User: The target is a DUF488 domain-containing protein, and the binder is a 63-residue minibinder.

Target: MSEIRIKRVYDAPAGDDGYRVLVDRLWPRGISKERAVLDDWWKDIAPSPELRKWFGHEPERFAEFAEKYRAELSTGTAAPARMRDAAAHLGAGENVTLLYGAKDPKFNQAYVLRDWMGANMTKA

Starting binder: SNYFFPPNATIEDAKRKLRELLEDLAELIKEIAKSGSPSEDQGDQLSFLIEKIVITIEYLRQQ

Predicted starting complex, target first:
């Protein structure tokens, strides 16, 4: 069963990663193209620069960050095309792996995005 | 197989992706010109963008 996953961009690619997509707005520091092994880069689905700067990867702000980011996803214009891309790969039997640069495995935007995509893909 | 375009990709999606890649490349080139030389991270970004642009152009040529 194909699924949407998250993984740090610095972690080794795995054969079952499937469609590997960077979901940071900025290229992560110190990652070569060869190491990143990106299939795509969804800059426009990342949190707004203002929201990212406000969050600052502070764990205590994560609940409010997640609420605000979900609002950006639901009210912005980027998500429909990216949801179609994800659905196409999942429908072809490929996993979709959302890649992120942040060190925290839970308090990052990819964690929020994966859950949001899962909840909203079934509504489409 | 894992490639940049899924089996059911549309020509319009490919054109949109090409436009986005070209816009990103133009922005990156402006930043490099302003600083005088690319950083290592900018070199990797440039390599990624060029690769995906070539792949997208080839896809569109085959349509």
């Amino acid at each position: 069963m194909s699924e949407i996953r998250i993984k740090r961009v610095y972690d080794a690619p795995a054969g079952d990663d499937g469609y590997r997509v960077l979901v940071d707005r900025l290229w992560p520091r110190g990652i070569s193209k060869e190491r990143a092994v990106l299939d795509d880069w969804w800059k426009d689905i990342a949190p707004s620069p203002e929201l990212r700067k406000w969050f600052g990867h502070e764990p205590e702000r994560f609940a409010e960050f997640a609420e605000k980011y979900r609002a950006e996803l639901s009210t912005g214009t980027a998500a429909p095309a990216r949801m179609r891309d994800a659905a196409a790969h999942l429908g072809a039997g490929e996993n979709v792996t959302l890649l992120y640069g942040a060190k925290d495995p839970k308090f990052n935007q990819a964690y929020v995005l994966r859950d949001w995509m899962g909840a909203n893909m079934t509504k489409a | 197989s894992n490639y940049f375009f899924p089996p059911n990709a549309t020509i319009e999606d490919a054109k949109r992706k090409l436009r986005e890649l070209l816009e990103d490349l133009a922005e990156l080139i402006k930043e490099i010109a302003k600083s005088g030389s690319p950083s290592e991270d900018q070199g990797d970004q440039l390599s990624f963008l060029i690769e995906k642009i070539v792949i997208t152009i080839e896809y569109l040529r085959q349509q």

What is the site like?

Model: It combines the target's nonpolar W27, L38 and W41 with many charges, including acidic D39, D40 and D85 and basic K33, K43, R82 and R84. The binder meets it with an N-terminal loop and two helices. Every structure and effect described here is computed, not measured.

User: What happens to binding when the binder carries D41->S?

Model: Binding is predicted to improve. In the second helix, the aspartate lies against target W27 and R29 and hydrogen-bonds to the G30 backbone, while serine only grazes W27. Those lost contacts don't explain the gain. This mutant becomes the parent sequence, the base for further swaps.

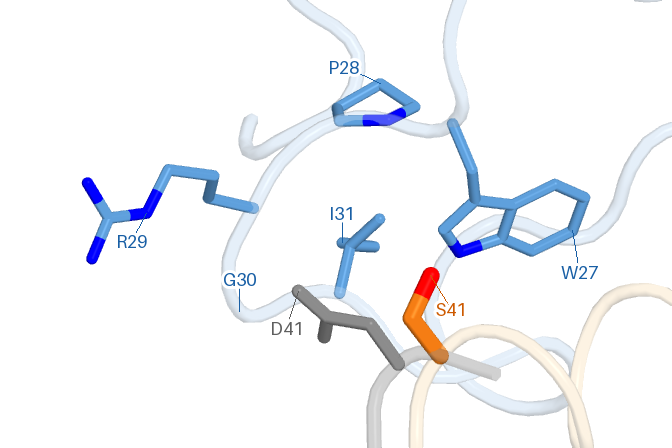
D41->S beside target W27, R29 and G30, with the old side chain gray, the new one orange and target residues blue. In every panel, a dashed line is a polar contact in that particular model; some don't hold up in repeat predictions, and the text doesn't count them.

User: Would Y3->H/E20->R be considered affinity-maturing?

Model: Yes, predicted affinity rises. In the loop, histidine keeps tyrosine's contacts with target Y19, D39 and H89 and adds hydrogen bonds to D39 and E94. In the first helix, arginine replaces repulsion from target D44 with a salt bridge, though it gives up a bridge to R82 and now shares that residue's charge. Either swap may suit these acidic surroundings, and both join the parent sequence.

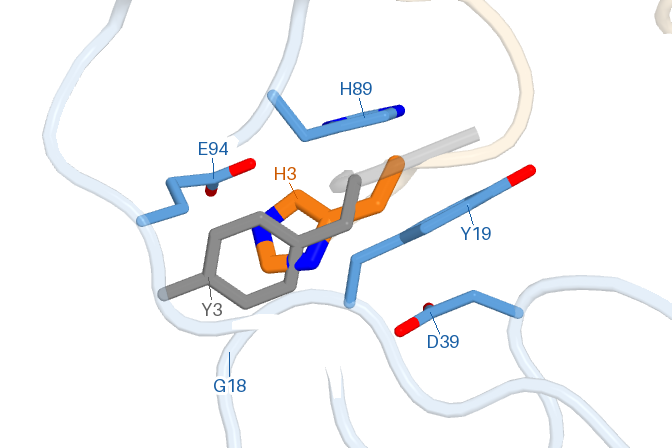
Y3->H among target Y19, D39, H89 and E94.

User: Can you tell me whether D24->E/S41->F damages the interface?

Model: Yes, predicted binding suffers greatly. Binder position 24, in the first helix, loses its faint contact with target K43, and the phenylalanine leans on target R29 instead of grazing W27. Binder R20 also stops packing against target D44. Bulk at 41 may be unwelcome, but the swaps aren't separated.

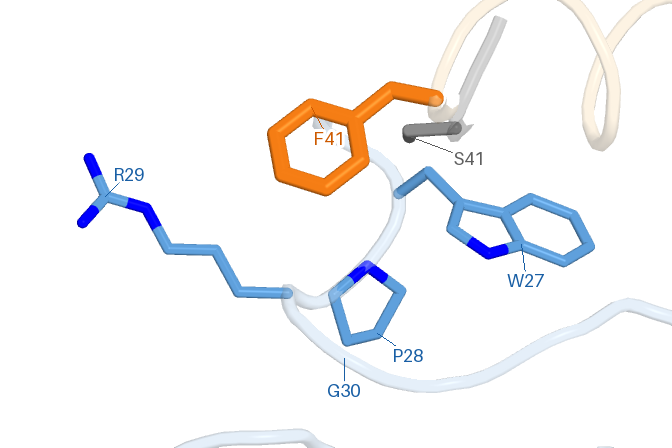
S41->F near target W27 and R29.

User: What happens with D24->E/F48->N?

Model: Predicted binding deteriorates sharply, and the binder can't be placed reliably. In the parent sequence, F48 reaches from the second helix to target W27, K33, L38, D40 and W41. A small, polar asparagine probably can't fill that space, though the other swap may contribute.

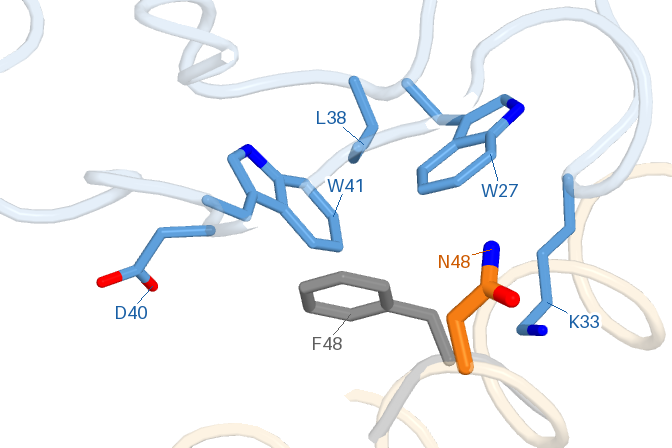
F48->N laid onto the parent's pose, with target W27, K33, L38, D40 and W41.

User: Would K17->L mature affinity?

Model: No, it erodes predicted affinity. This first-helix lysine bridges target D40 and D85, whereas leucine makes no lasting contact. Binder R20 picks up a bridge to target D40, apparently too little to compensate.

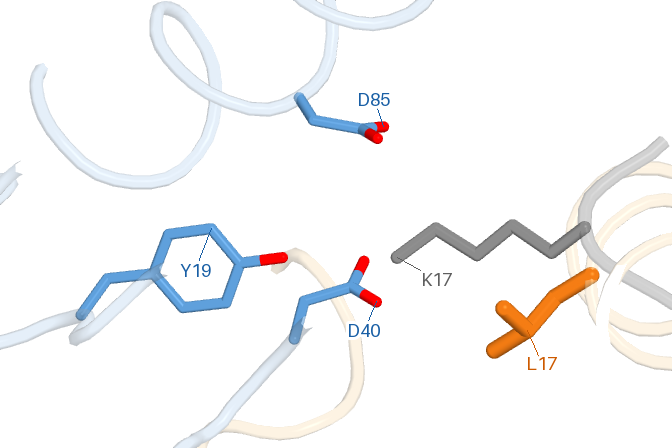
K17->L near target Y19, D40 and D85.

User: Does D24->S/E27->Q damage the interface?

Model: Yes, binding is expected to suffer badly, and no dependable pose emerges. In the parent's first helix, E27 forms a salt bridge with target K43, which the binder's D24 also brushes. Neutralizing both plausibly removes a useful attraction.

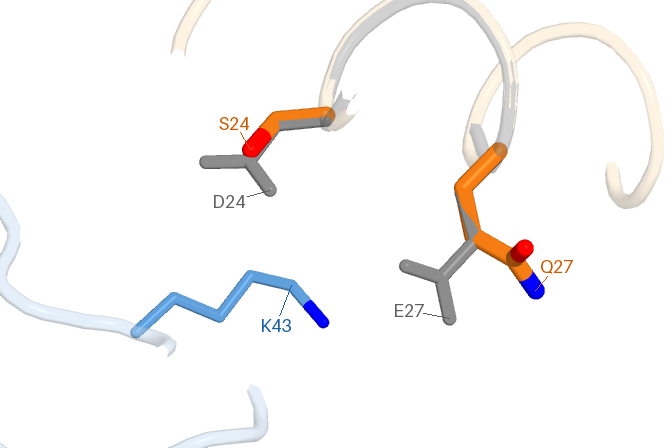
D24->S/E27->Q overlaid on the parent's pose beside target K43.

User: How does binding respond to I11->V?

Model: It is predicted to stay about level. Neither side chain at this first-helix position has a steady hold on the target, so losing a carbon probably matters little. The parent sequence keeps isoleucine.

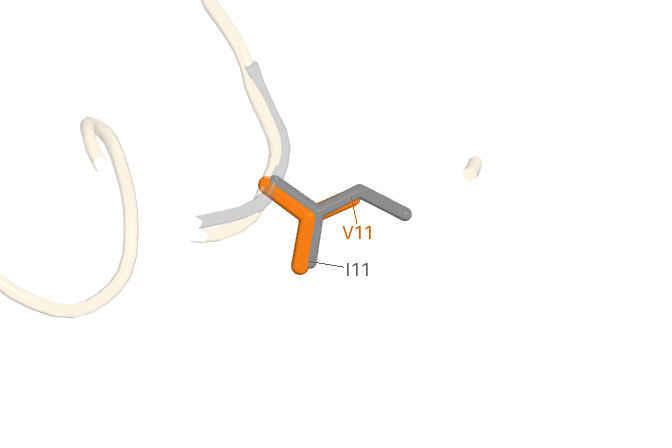
I11->V, with no target residue close enough to draw.

User: Would F4->V/F48->R count as affinity-maturing?

Model: No, computed affinity falls steeply, leaving the pose uncertain. The parent's loop residue F4 rests on target D40, and valine shortens that side chain. Arginine at 48 would bring a charge to the target's tryptophans and L38, plausibly a poor substitute for the ring. Either could contribute.

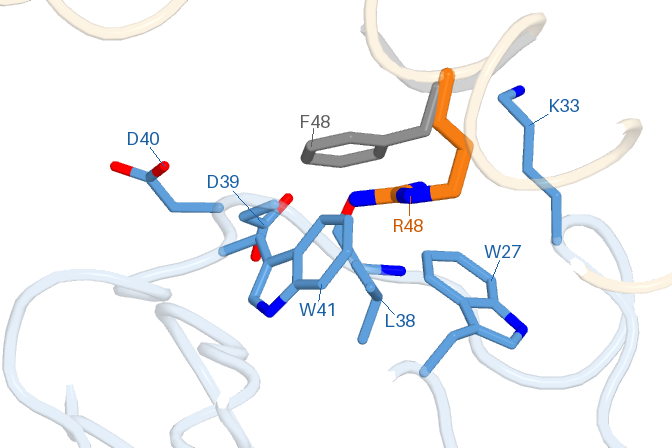
F48->R placed on the parent's pose among target W27, K33, L38 and W41.

User: Is F4->K/Q45->F harmful to the interface?

Model: Yes, modelled binding is far poorer, with no trustworthy placement. The parent's second-helix Q45 fits against target W27 and W41. A rigid ring might crowd them, while lysine removes the loop's ring at 4, but without a pose these are guesses.

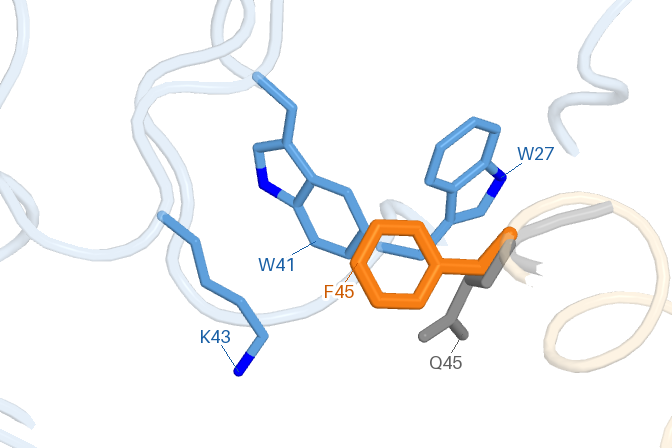
Q45->F superimposed on the parent's pose near target W27, W41 and K43.

User: What happens when the binder carries D44->N/K52->H?

Model: Binding is expected to deteriorate. Both second-helix positions keep their contacts, 44 with target W27, S32 and K33, and 52 with the target's D39 backbone. Elsewhere, binder R20 gains contacts, but the loop shifts: H3 loses its backbone hydrogen bond to target H89, F4 moves from target D40 to D39, and P7 leaves target A92. That shift may be the cost.

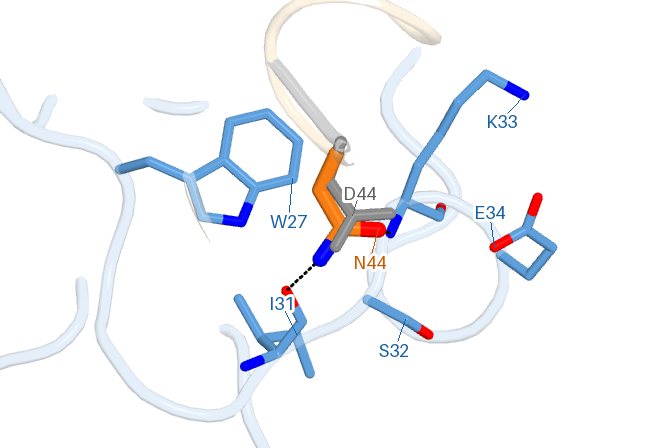
D44->N beside target W27, S32, K33 and E34.

User: Is F4->L/D24->E an affinity-maturing change?

Model: No, predicted affinity stays roughly flat, and the parent sequence stands. Leucine still rests on target D40, while glutamate loses the glancing contact with target K43. Hydrogen bonds to target D39 also rearrange. Since D24->E is tolerated here, its earlier partners, S41->F and F48->N, look the likelier causes of those losses.

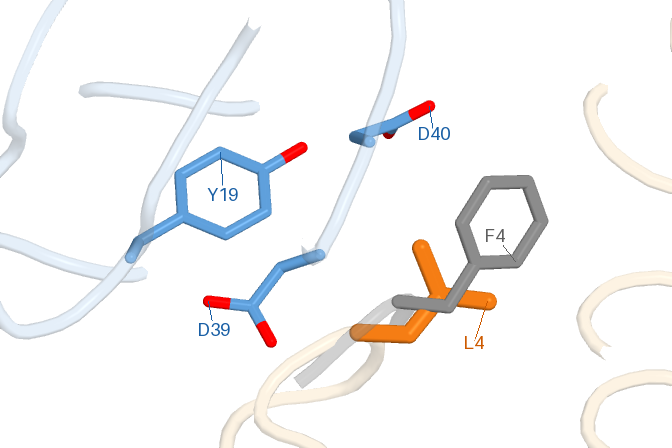
F4->L near target Y19, D39 and D40.

User: Can you tell me whether S47->A damages the interface?

Model: No, binding is predicted to hold. Alanine sits against target K33 as this second-helix serine does, suggesting the hydroxyl is dispensable. The swap isn't carried forward.

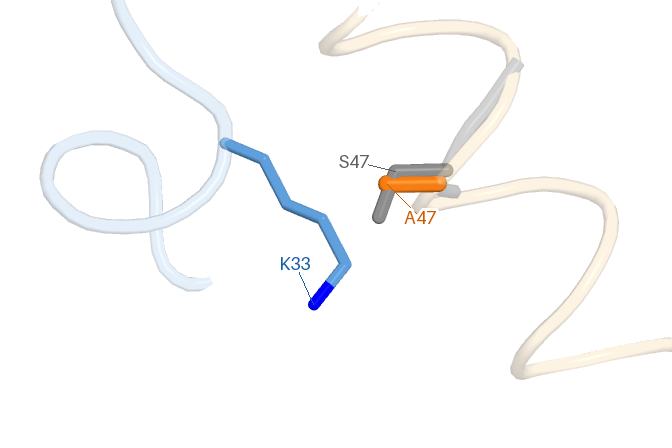
S47->A next to target K33.

User: What does G43->S/T56->S do to binding?

Model: Predicted binding improves. Neither second-helix position makes steady contact with the target before or after, and the only new feature is binder K17 nearing the like-charged target R82. The contacts leave this gain unexplained. Both swaps enter the parent sequence.

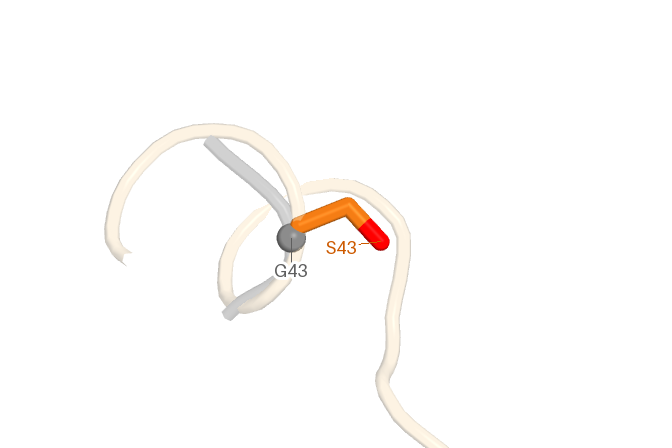
G43->S, with no target residue near enough to show.

User: Would K17->R be considered affinity-maturing?

Model: No, modelled affinity erodes. Arginine keeps the bridges to target D40 and D85 and even avoids the closeness to R82, so the contacts give no clear reason. With leucine also poorer, lysine's shape may matter along with its charge.

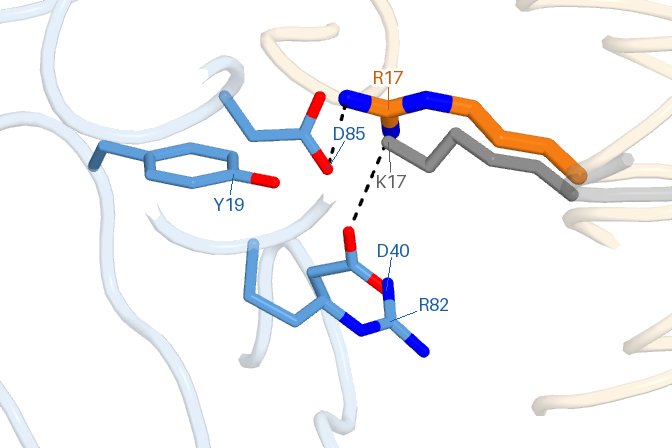
K17->R among target Y19, D40, R82 and D85.

User: Does P6->S/E51->W hurt the interface?

Model: Yes, binding is expected to suffer. In the loop, serine keeps proline's contacts with target A88 and H89 but loses D85, and binder P7 comes off target A88. In the second helix, tryptophan still touches target K33 but can't form glutamate's salt bridge. A looser loop, the lost charge pair or both could be responsible.

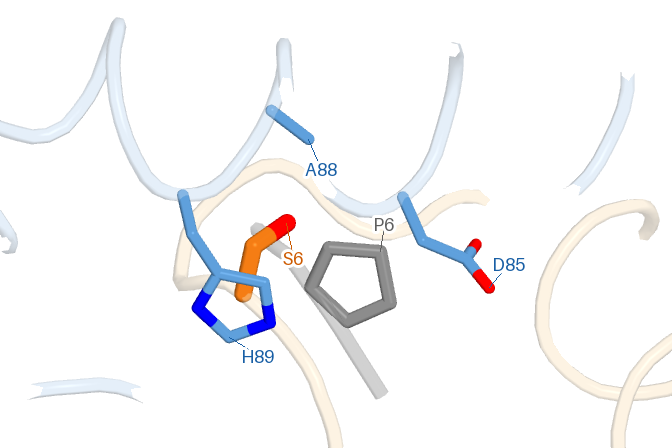
P6->S near target D85, A88 and H89.

User: What happens to binding with H3->R/F48->R?

Model: It deteriorates greatly in the prediction, which finds no convincing pose. The mutant removes both the histidine that hydrogen-bonds to target D39 and E94 and the ring lying against target W27, L38 and W41. Their shares of the loss can't be told apart.

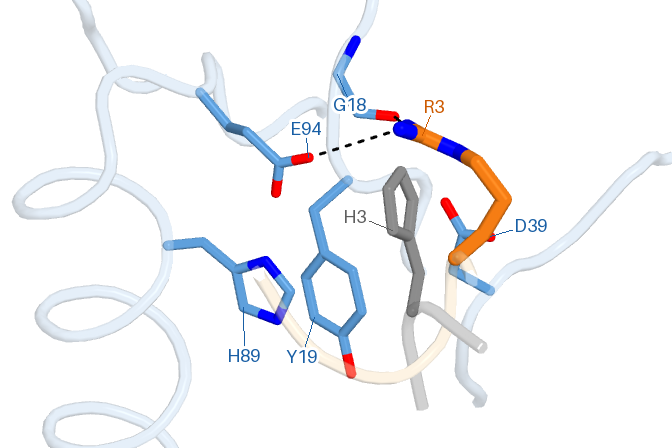
H3->R laid onto the parent's pose near target Y19, D39, H89 and E94.

User: Which design is best overall, and what does this target want?

Model: The best carries Y3->H/E20->R/D41->S/G43->S/T56->S. Its predicted binding is far better than the starting binder's, and its interface is modelled with confidence.

Final binder: SNHFFPPNATIEDAKRKLRRLLEDLAELIKEIAKSGSPSESQSDQLSFLIEKIVISIEYLRQQ

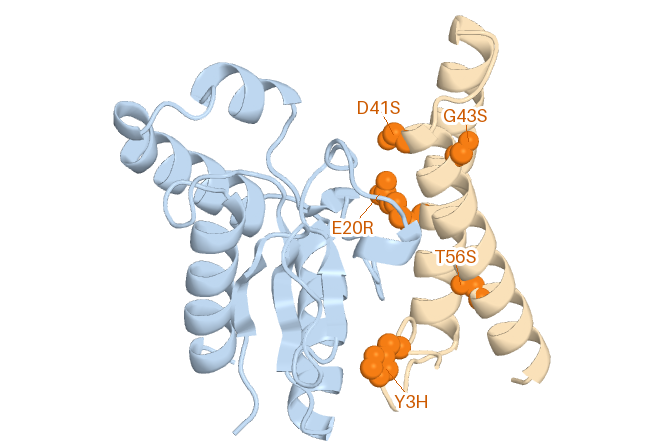
The final complex, with the target pale blue, the binder pale orange and side chains that differ from the start as orange spheres.

In the second helix, the predictions favor aromatic F48 and polar Q45 against target W27 and W41, with binder D44 and acidic E51 engaging target K33. Serine is preferred to aspartate at binder position 41, and either serine or alanine serves at 47. Serines at 43 and 56 help as a pair without steady target contact.

In the first helix, they favor lysine at 17 between target D40 and D85, and keeping an acid near target K43. Binder D13 pairs with target R84, and binder R20 rests on target D44. In the loop, they favor hydrogen-bonding H3 by target D39 and E94, though its benefit isn't separated from R20's. Phenylalanine or leucine serves at 4, and the prolines at 6 and 7 lie against the target helix bearing A88.

The predictions argue against leucine or arginine at 17. On the less direct evidence of paired swaps, they also discourage replacing F48, putting a bulky ring at 41 or 45, neutralizing 24 and 27 together, and introducing D44->N/K52->H or P6->S/E51->W.